# Tuning a nanobody against a DUF177 protein

Our target is the DUF177 domain-containing protein from Anaerobranca.

Target sequence: MKGSQAINLDEIIKEPNLTKQFSFSIDPAEIKELTGYITPSSPILLDLSIRFADDIFYVTGNLTGVLELECSRCMEVVVYEINYPIADGYSLKPQKDEDIIVLDKSKLELEEILRESLEFAMPVKILCKESCLGLCINCGSNLNLSTCQCLKDQIDPRLAILKDLLKE

Starting nanobody, numbered sequentially along the chain: EVQLVESGGGLVQAGGSLRLSCVASGIIVGRSWLAWYRQPPGNERDWVATISLKATYYADSVKGRFTVSRDNAKNTLYLQMNSLEPEDTATYYCWDSKNDIWGQGTLVTVSS

Modelled complex:
């Protein structure tokens, strides 16, 4: 897999309690290939700090990037900025702390960190603004930009009452 | 069927300019976000520029020298390359993010 990298932990073990910095830039096509659906507008930046102490690799950092996502109501494209903090512990030995991830080998694979971090960083839904009016269900007009005439000839009091009761 | 066809590559002296074209079929360029990549001889493919629905984005190495644009009537993506350097020598590809489709590439050689 192109652009796939791993951090060799052997060199970090040799200098316990020293923090080492790692920076990676992962191109949009690589992110698309890795995730199948996430396509950033420019490279995703992964900055990691790693320190080894007491058989544990303490990994902290940030995942940053820019996406363009569609508003869930009106489908207008919005810019979404990712800034997701990373804080995980790894070990080559089983640990009593269940939150520590046990590694099979002395390498930290970036693909898994990227996949997990991107999935957690993605919004469940996104709106262009909190007050987004969405699209007209009849004509598809963006109600934030214009009004439509789709209901002017349709007067059913029962439907109008129901519509009011269902609005959220 | 989505197809992307690059053209406009060639030999140019350092300091020169060149405009690459990517003609698309099967997608609407004006409603797509597309990117230019390049692959220098013997190296991996590198991201150059993106044109999205909202903005354009550029790699630091080309910022200020390259401009990505599109002509919706011709369904064509462009890359205007100015102040070319020998390090810009590469095969240039356009990429459609939605379908994960690449063009065949067009070779740009910048001589010193």
């Amino acid at each position: 897999m192109k652009g796939s990298q791993a951090i060799n932990l052997d060199e970090i073990i040799k200098e316990p309690n020293l923090t080492k910095q790692f920076s990676f830039s992962i191109d949009p096509a690589e992110i698309k290939e890795l995730t199948g659906y996430i396509t950033p507008s420019s490279p995703i930046l992964l900055d990691l700090s790693i320190r080894f102490a007491d058989d544990i690799f303490y990994v902290t950092g940030n995942l940053t990037g820019v996406l363009e996502l569609e508003c869930s109501r009106c489908m207008e494209v919005v810019v979404y900025e990712i800034n997701y903090p990373i804080a995980d512990g790894y070990s080559l030995k089983p640990q009593k702390d269940e939150d520590i991830i046990v590694l099979d080998k002395s390498k930290l694979e970036l693909e898994e960190i990227l996949r997990e971090s991107l999935e957690f960083a993605m919004p469940v839904k996104i709106l262009c603004k909190e007050s987004c009016l969405g699209l007209c269900i009849n004509c598809g007009s963006n109600l934030n930009l214009s009004t439509c005439q789709c209901l002017k000839d349709q007067i059913d009091p029962r439907l109008a009452i129901l519509k009011d009761l269902l609005k959220e | 069927e989505v197809q992307l066809v690059e053209s406009g590559g060639g030999l140019v002296q350092a300091g020169g300019s060149l405009r690459l074209s990517c003609v698309a079929s099967g997608i609407i360029v004006g409603r797509s976000w597309l990117a230019w990549y390049r692959q220098p001889p013997g190296n991996e493919r590198d991201w150059v520029a993106t044109i999205s629905l909202k903005a354009t984005y550029y790699a630091d190495s080309v910022k200020g020298r390259f401009t990505v644009s599109r002509d919706n009537a011709k369904n064509t993506l462009y890359l205007q390359m100015n102040s070319l350097e020998p390090e810009d020598t590469a095969t240039y590809y356009c990429w459609d993010s939605k379908n994960d489709i690449w063009g065949q590439g067009t070779l740009v050689t910048v001589s010193s």

Every structure and every effect on binding here is a computed prediction, not a measurement.

## S32A and W33Y

We begin in the nanobody's CDR1 with S32A and W33Y, and predicted binding is stronger. Position 32 makes no steady contact as serine or alanine. W33 rests against the target's T39, and tyrosine keeps that contact, reaches S41 and hydrogen-bonds to the backbone of P40. A hydroxyl plausibly suits this loop's exposed backbone, though we cannot separate the two mutations. Both go into the running best.

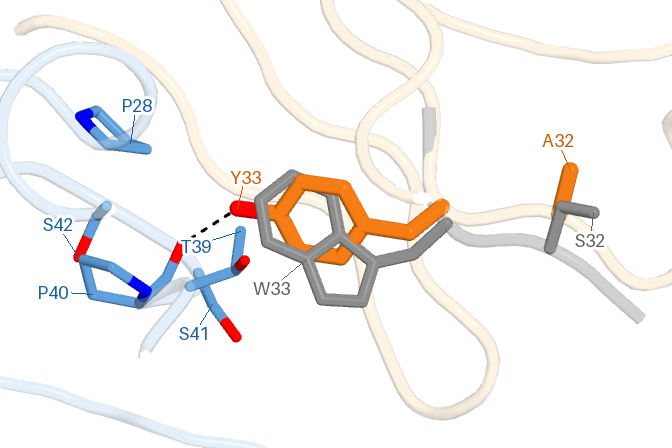
W33Y and S32A near the target's T39, P40 and S41, with old side chains gray, new ones orange and target residues blue. The close-ups each come from a single predicted structure, whose polar contacts are dashed; some don't hold up in repeat predictions, and the text doesn't count them.

## Y33T and S97W

Next we pair Y33T with S97W in CDR3, and the candidate scores far below the running best. Y33 lies along the target's T39 to S41, while S97 hydrogen-bonds to T39 and, through its backbone, to K32. The new complex has no reliable arrangement to inspect. Threonine may be too short, or tryptophan too bulky. We keep neither.

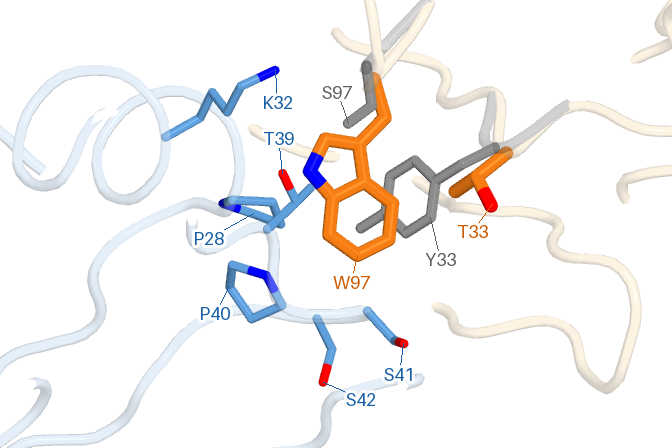
S97W and Y33T laid onto the earlier pose, with the target's K32 and T39 to S42.

## T50P

In CDR2, T50P makes predicted binding much weaker. Threonine sits against the target's S41 and hydrogen-bonds to its backbone, whereas with proline the nanobody finds no convincing placement. Proline removes the hydroxyl and constrains the backbone, and either could matter. T50 stays.

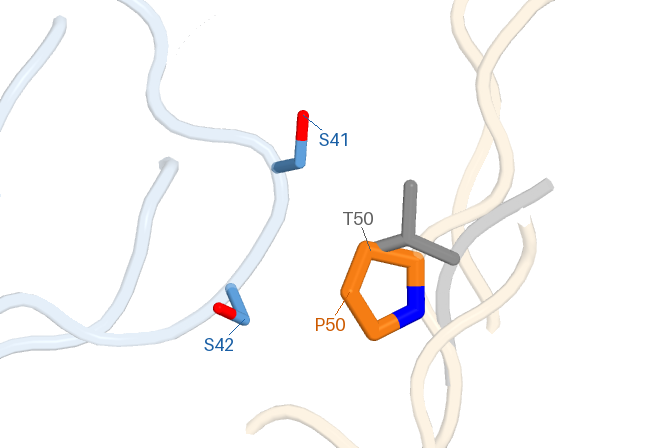
T50P laid onto the earlier pose, beside the target's S41 and S42.

## L53S and K54S

Further along CDR2, L53S with K54S is expected to hurt badly. L53 leans on the target's V77, and K54 lies across E68, V77 and V79, hydrogen-bonding to the V77 backbone. Afterwards, S53 only grazes E68 and V77, and S54 offers just a hydrogen bond to E68. These valine-rich strands seem to need more hydrocarbon than serines supply. We discard the pair.

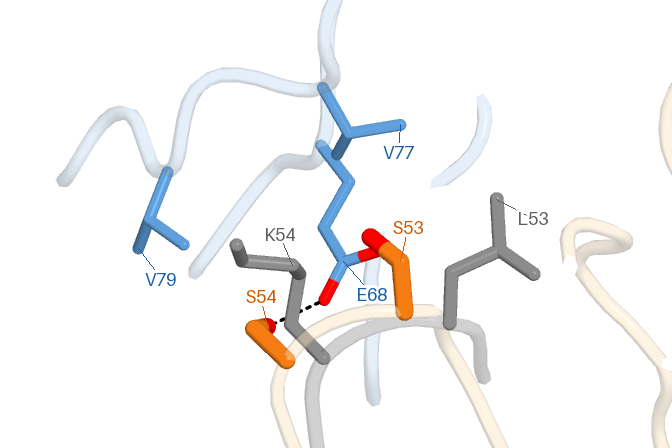
L53S and K54S with the target's E68, V77 and V79.

## Y57M

Now take Y57M, also in CDR2, which scores far below the running best. Tyrosine spans the target's loop residue S41 and strand residue V66. With methionine, no dependable binding geometry emerges. Hydrophobicity alone is apparently insufficient, and the flat ring or its hydroxyl may be needed. We keep Y57.

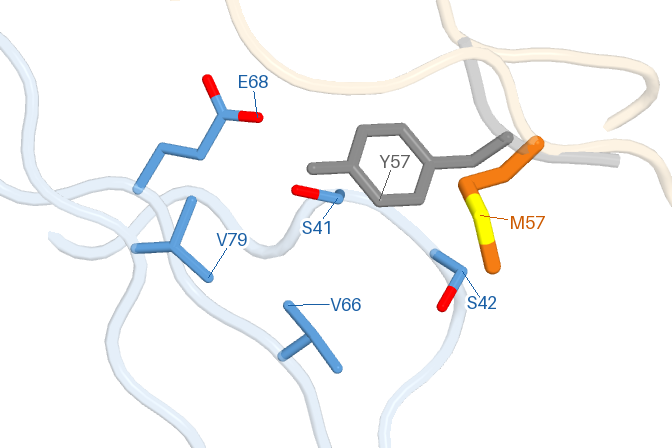
Y57M near the target's S41, S42, V66 and E68.

## Y33I and D100T

Combining Y33I with D100T in CDR3 is expected to help. Yet isoleucine gives up tyrosine's contacts with the target's T39 to S41 and merely brushes E68. Position 100 goes from no steady contact to a faint touch on the target's K32. The contacts do not explain this gain, but the candidate becomes the running best.

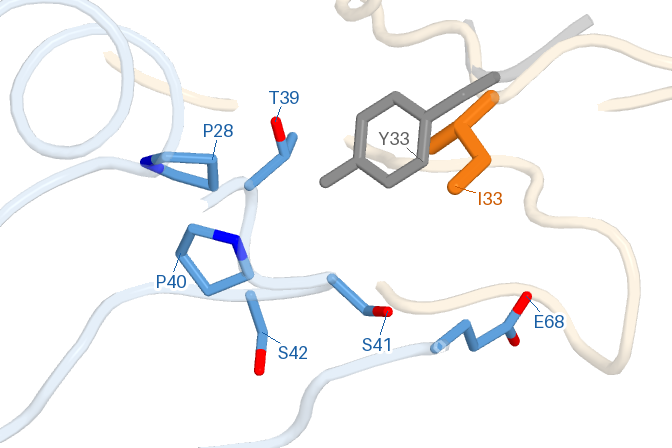
Y33I with the target's T39 to S42 and E68.

## T50V and T100Y

With T50V and T100Y, predicted binding is far weaker. The complex cannot be placed with confidence. Valine has threonine's shape but lacks the hydroxyl to bond with the target's S41 backbone. That fits the proline result, although a large tyrosine where T100 just grazes the target's K32 could also be responsible. Both are dropped.

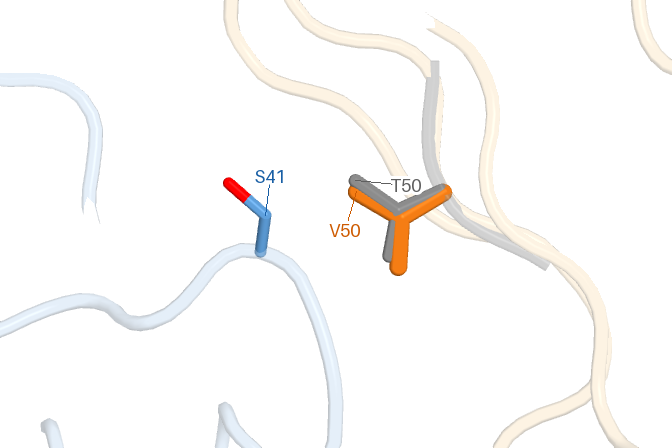
T50V laid onto the earlier pose, next to the target's S41.

## L53F and Y57K

The pair L53F and Y57K scores below the running best. Phenylalanine preserves leucine's contact with the target's V77 and its backbone hydrogen bond to E68. Lysine still reaches S41 and S42 but loses V66. Elsewhere, the nanobody's I33 gains contact with T39, while T50 loses its bond to S41 and W95 leaves P28. The lost ring at 57 is the likelier culprit, though it is not isolated here. We leave both behind.

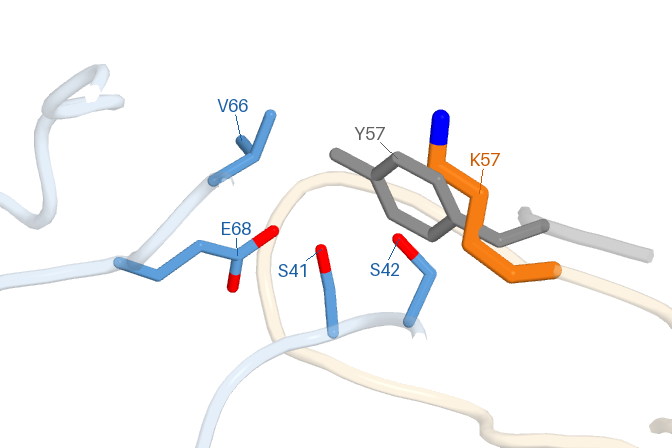
Y57K with the target's S41, S42, V66 and E68.

## Y57H and T100K

What about Y57H with T100K? Predicted binding is much weaker, with no trustworthy complex to examine. Histidine's smaller, more polar ring may not cover the target's S41, S42 and V66 as tyrosine does. Lysine at 100 could also bring a positive charge near the target's K32. The running best is unchanged.

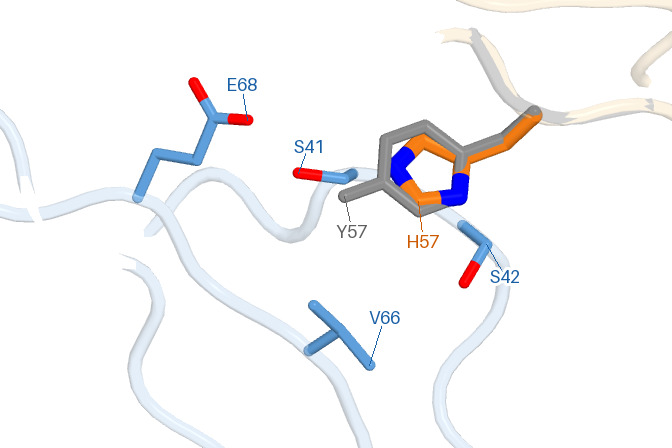
Y57H laid onto the earlier pose, among the target's S41, S42, V66 and E68.

## K54F and S97H

Making K54F and S97H together is expected to hurt a great deal. Beforehand, K54 lies over the target's valines and hydrogen-bonds to E68 and V77, while S97 sits by T39 and K32. Afterwards, the nanobody has no well-defined position. Phenylalanine lacks lysine's flexibility and its charge beside acidic E68, and histidine may crowd T39. Neither is kept.

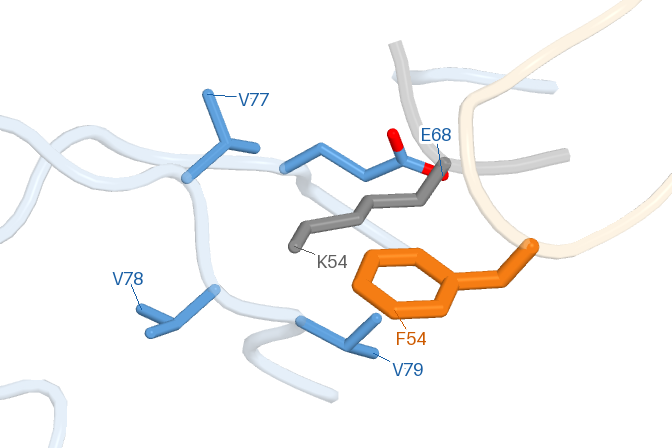
K54F with the target's E68, V77 and V79.

## A55R

A55R, alone in CDR2, makes predicted binding stronger. Alanine hardly touches the target's E68. Arginine reaches V79, and its backbone hydrogen-bonds to E68. The nanobody's S52 also gains a hydrogen bond to S41 and contact with E68. The longer side chain appears to seat CDR2 better, although no salt bridge is seen. R55 joins the running best.

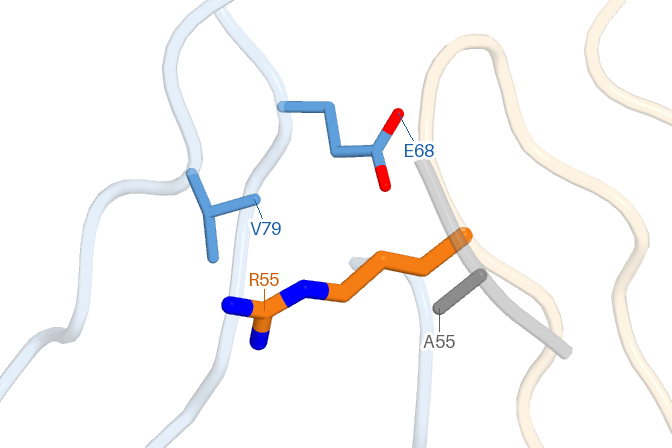
A55R beside the target's E68 and V79.

## G30S, I33Q, R55H and T100D

Here we combine G30S, I33Q, R55H and T100D, and the candidate scores above the running best. Position 30, in CDR1, still has no steady contact. Where I33 only skims the target's T39, glutamine hydrogen-bonds to the backbone of T39 and P40, and to S41. An amide can both donate and accept hydrogen bonds, which suits such a loop.

H55 gives up V79 but keeps the backbone bond to E68, and the restored D100 lies against the target's positively charged K32. Elsewhere in the nanobody, Y57 gains contact with E68, K98 replaces S97 in bonding to K32, S52 loses its bond to S41 and W95 leaves T39. Glutamine is an attractive explanation, but the credit belongs to the set, and we carry all four forward.

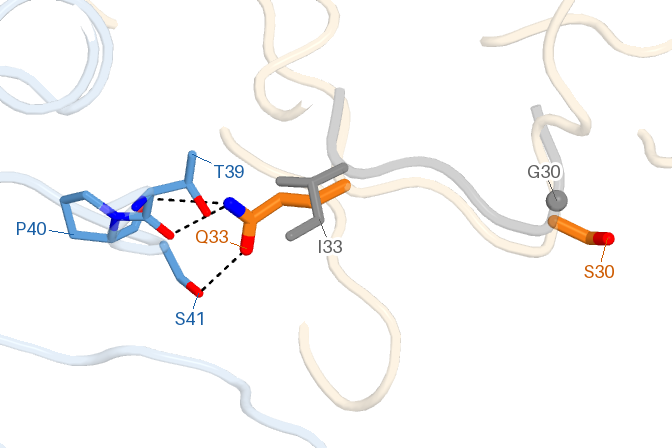
I33Q and G30S with the target's T39, P40 and S41.

## Q33I and H55G

Predicted binding is weaker with Q33I and H55G. Isoleucine forfeits glutamine's hydrogen bonds to the target's loop, and glycine loses the backbone bond to E68, so both are left just brushing that glutamate. The nanobody's S52 also stops packing against E68 and Y57 leaves V66, although S97 regains its bond to K32. Both losses plausibly contribute, and we retain Q33 and H55.

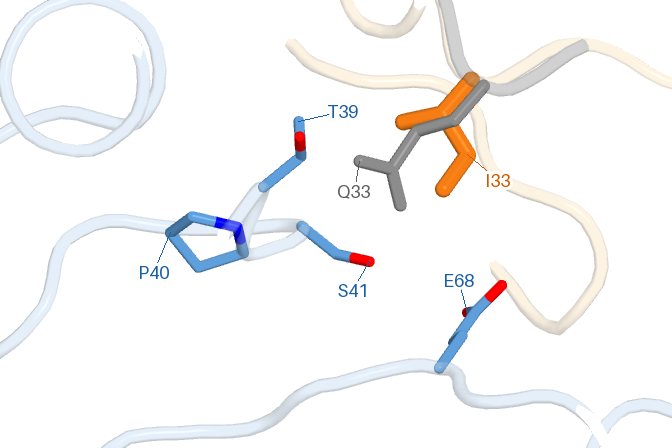
Q33I with the target's T39, P40, S41 and E68.

## S52T

S52T adds a methyl group in CDR2, and it is expected to hurt. Threonine touches and hydrogen-bonds to the target's E68 just as serine does, so look at the neighbors. L53 and H55 lose their backbone bonds to E68, and Q33 loses its bond to S41, while S97 recovers one to K32. The methyl probably nudges a closely fitted loop out of place. S52 stays.

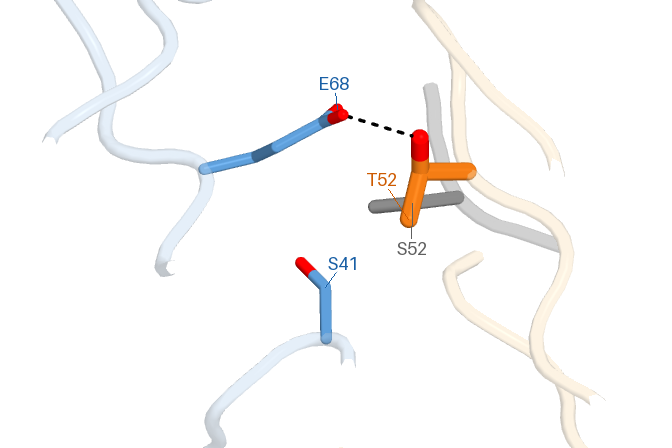
S52T with the target's S41 and E68.

## L53F, Y57V, S97I and D100A

The combination of L53F, Y57V, S97I and D100A scores far below the running best. F53 and I97 keep their predecessors' contacts. But tyrosine at 57 covers the target's S41, S42, V66 and E68, and valine reaches only S42. A100 loses the target's K32, and the nanobody's Q33 loses bonds to T39 and S41. New contacts from its Y37 and H55 evidently do not compensate. Losing Y57 is a likely contributor, given the earlier candidates, and we reject the set.

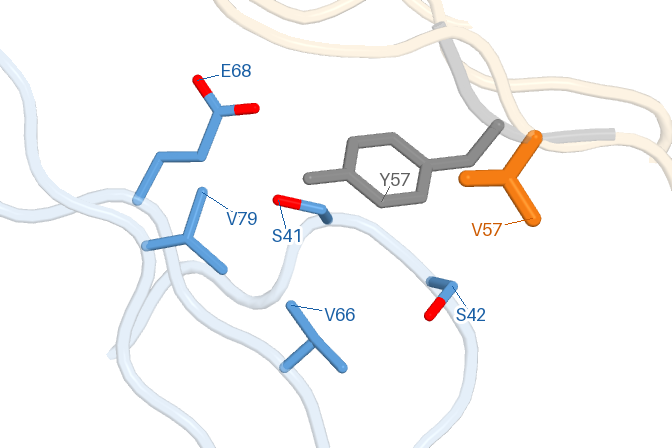
Y57V with the target's S41, S42, V66 and E68.

## The resulting design

The best design overall carries G30S, S32A, W33Q and A55H. It scores far above the starting nanobody, and its interface is confidently predicted.

Final sequence: EVQLVESGGGLVQAGGSLRLSCVASGIIVSRAQLAWYRQPPGNERDWVATISLKHTYYADSVKGRFTVSRDNAKNTLYLQMNSLEPEDTATYYCWDSKNDIWGQGTLVTVSS

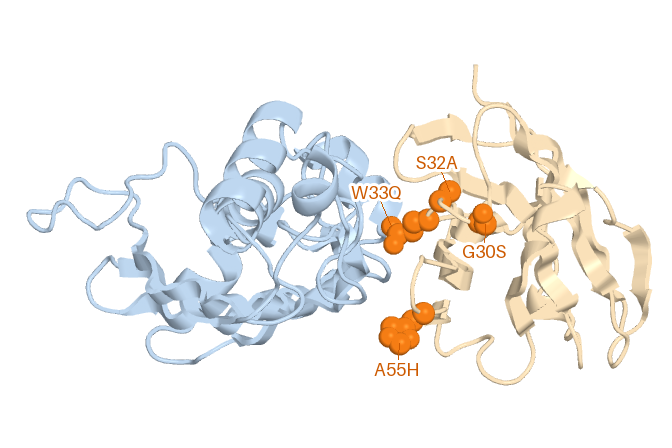
The whole final complex, with the target pale blue, the nanobody pale orange and side chains that differ from the start as orange spheres.

## What this target wants

At the target's T39 to S42 loop, the predictions favor hydrogen-bonding partners: threonine at nanobody position 50 and, in the best design, glutamine at 33, although isoleucine also appears there in an improved candidate. They favor tyrosine at 57, bridging this loop and the strands.

Around the target's E68, V77 and V79, they favor a small serine at 52, a hydrophobic residue at 53, lysine at 54, and arginine or histidine at 55, with the CDR2 backbone bonding to E68.

The target's D27 to K32 stretch meets the nanobody's Y37, W47, W95 and W102. These aromatics are never mutated, so their importance rests on contacts alone. Nearby, the best design has a small serine at 97 and aspartate at 100, though threonine is tolerated at 100.

The clearest things to avoid, according to the predictions, are proline at 50, threonine at 52, methionine at 57, and serines at both 53 and 54. Other replacements of T50 or Y57, and larger residues at 97, also score lower, but always alongside other mutations.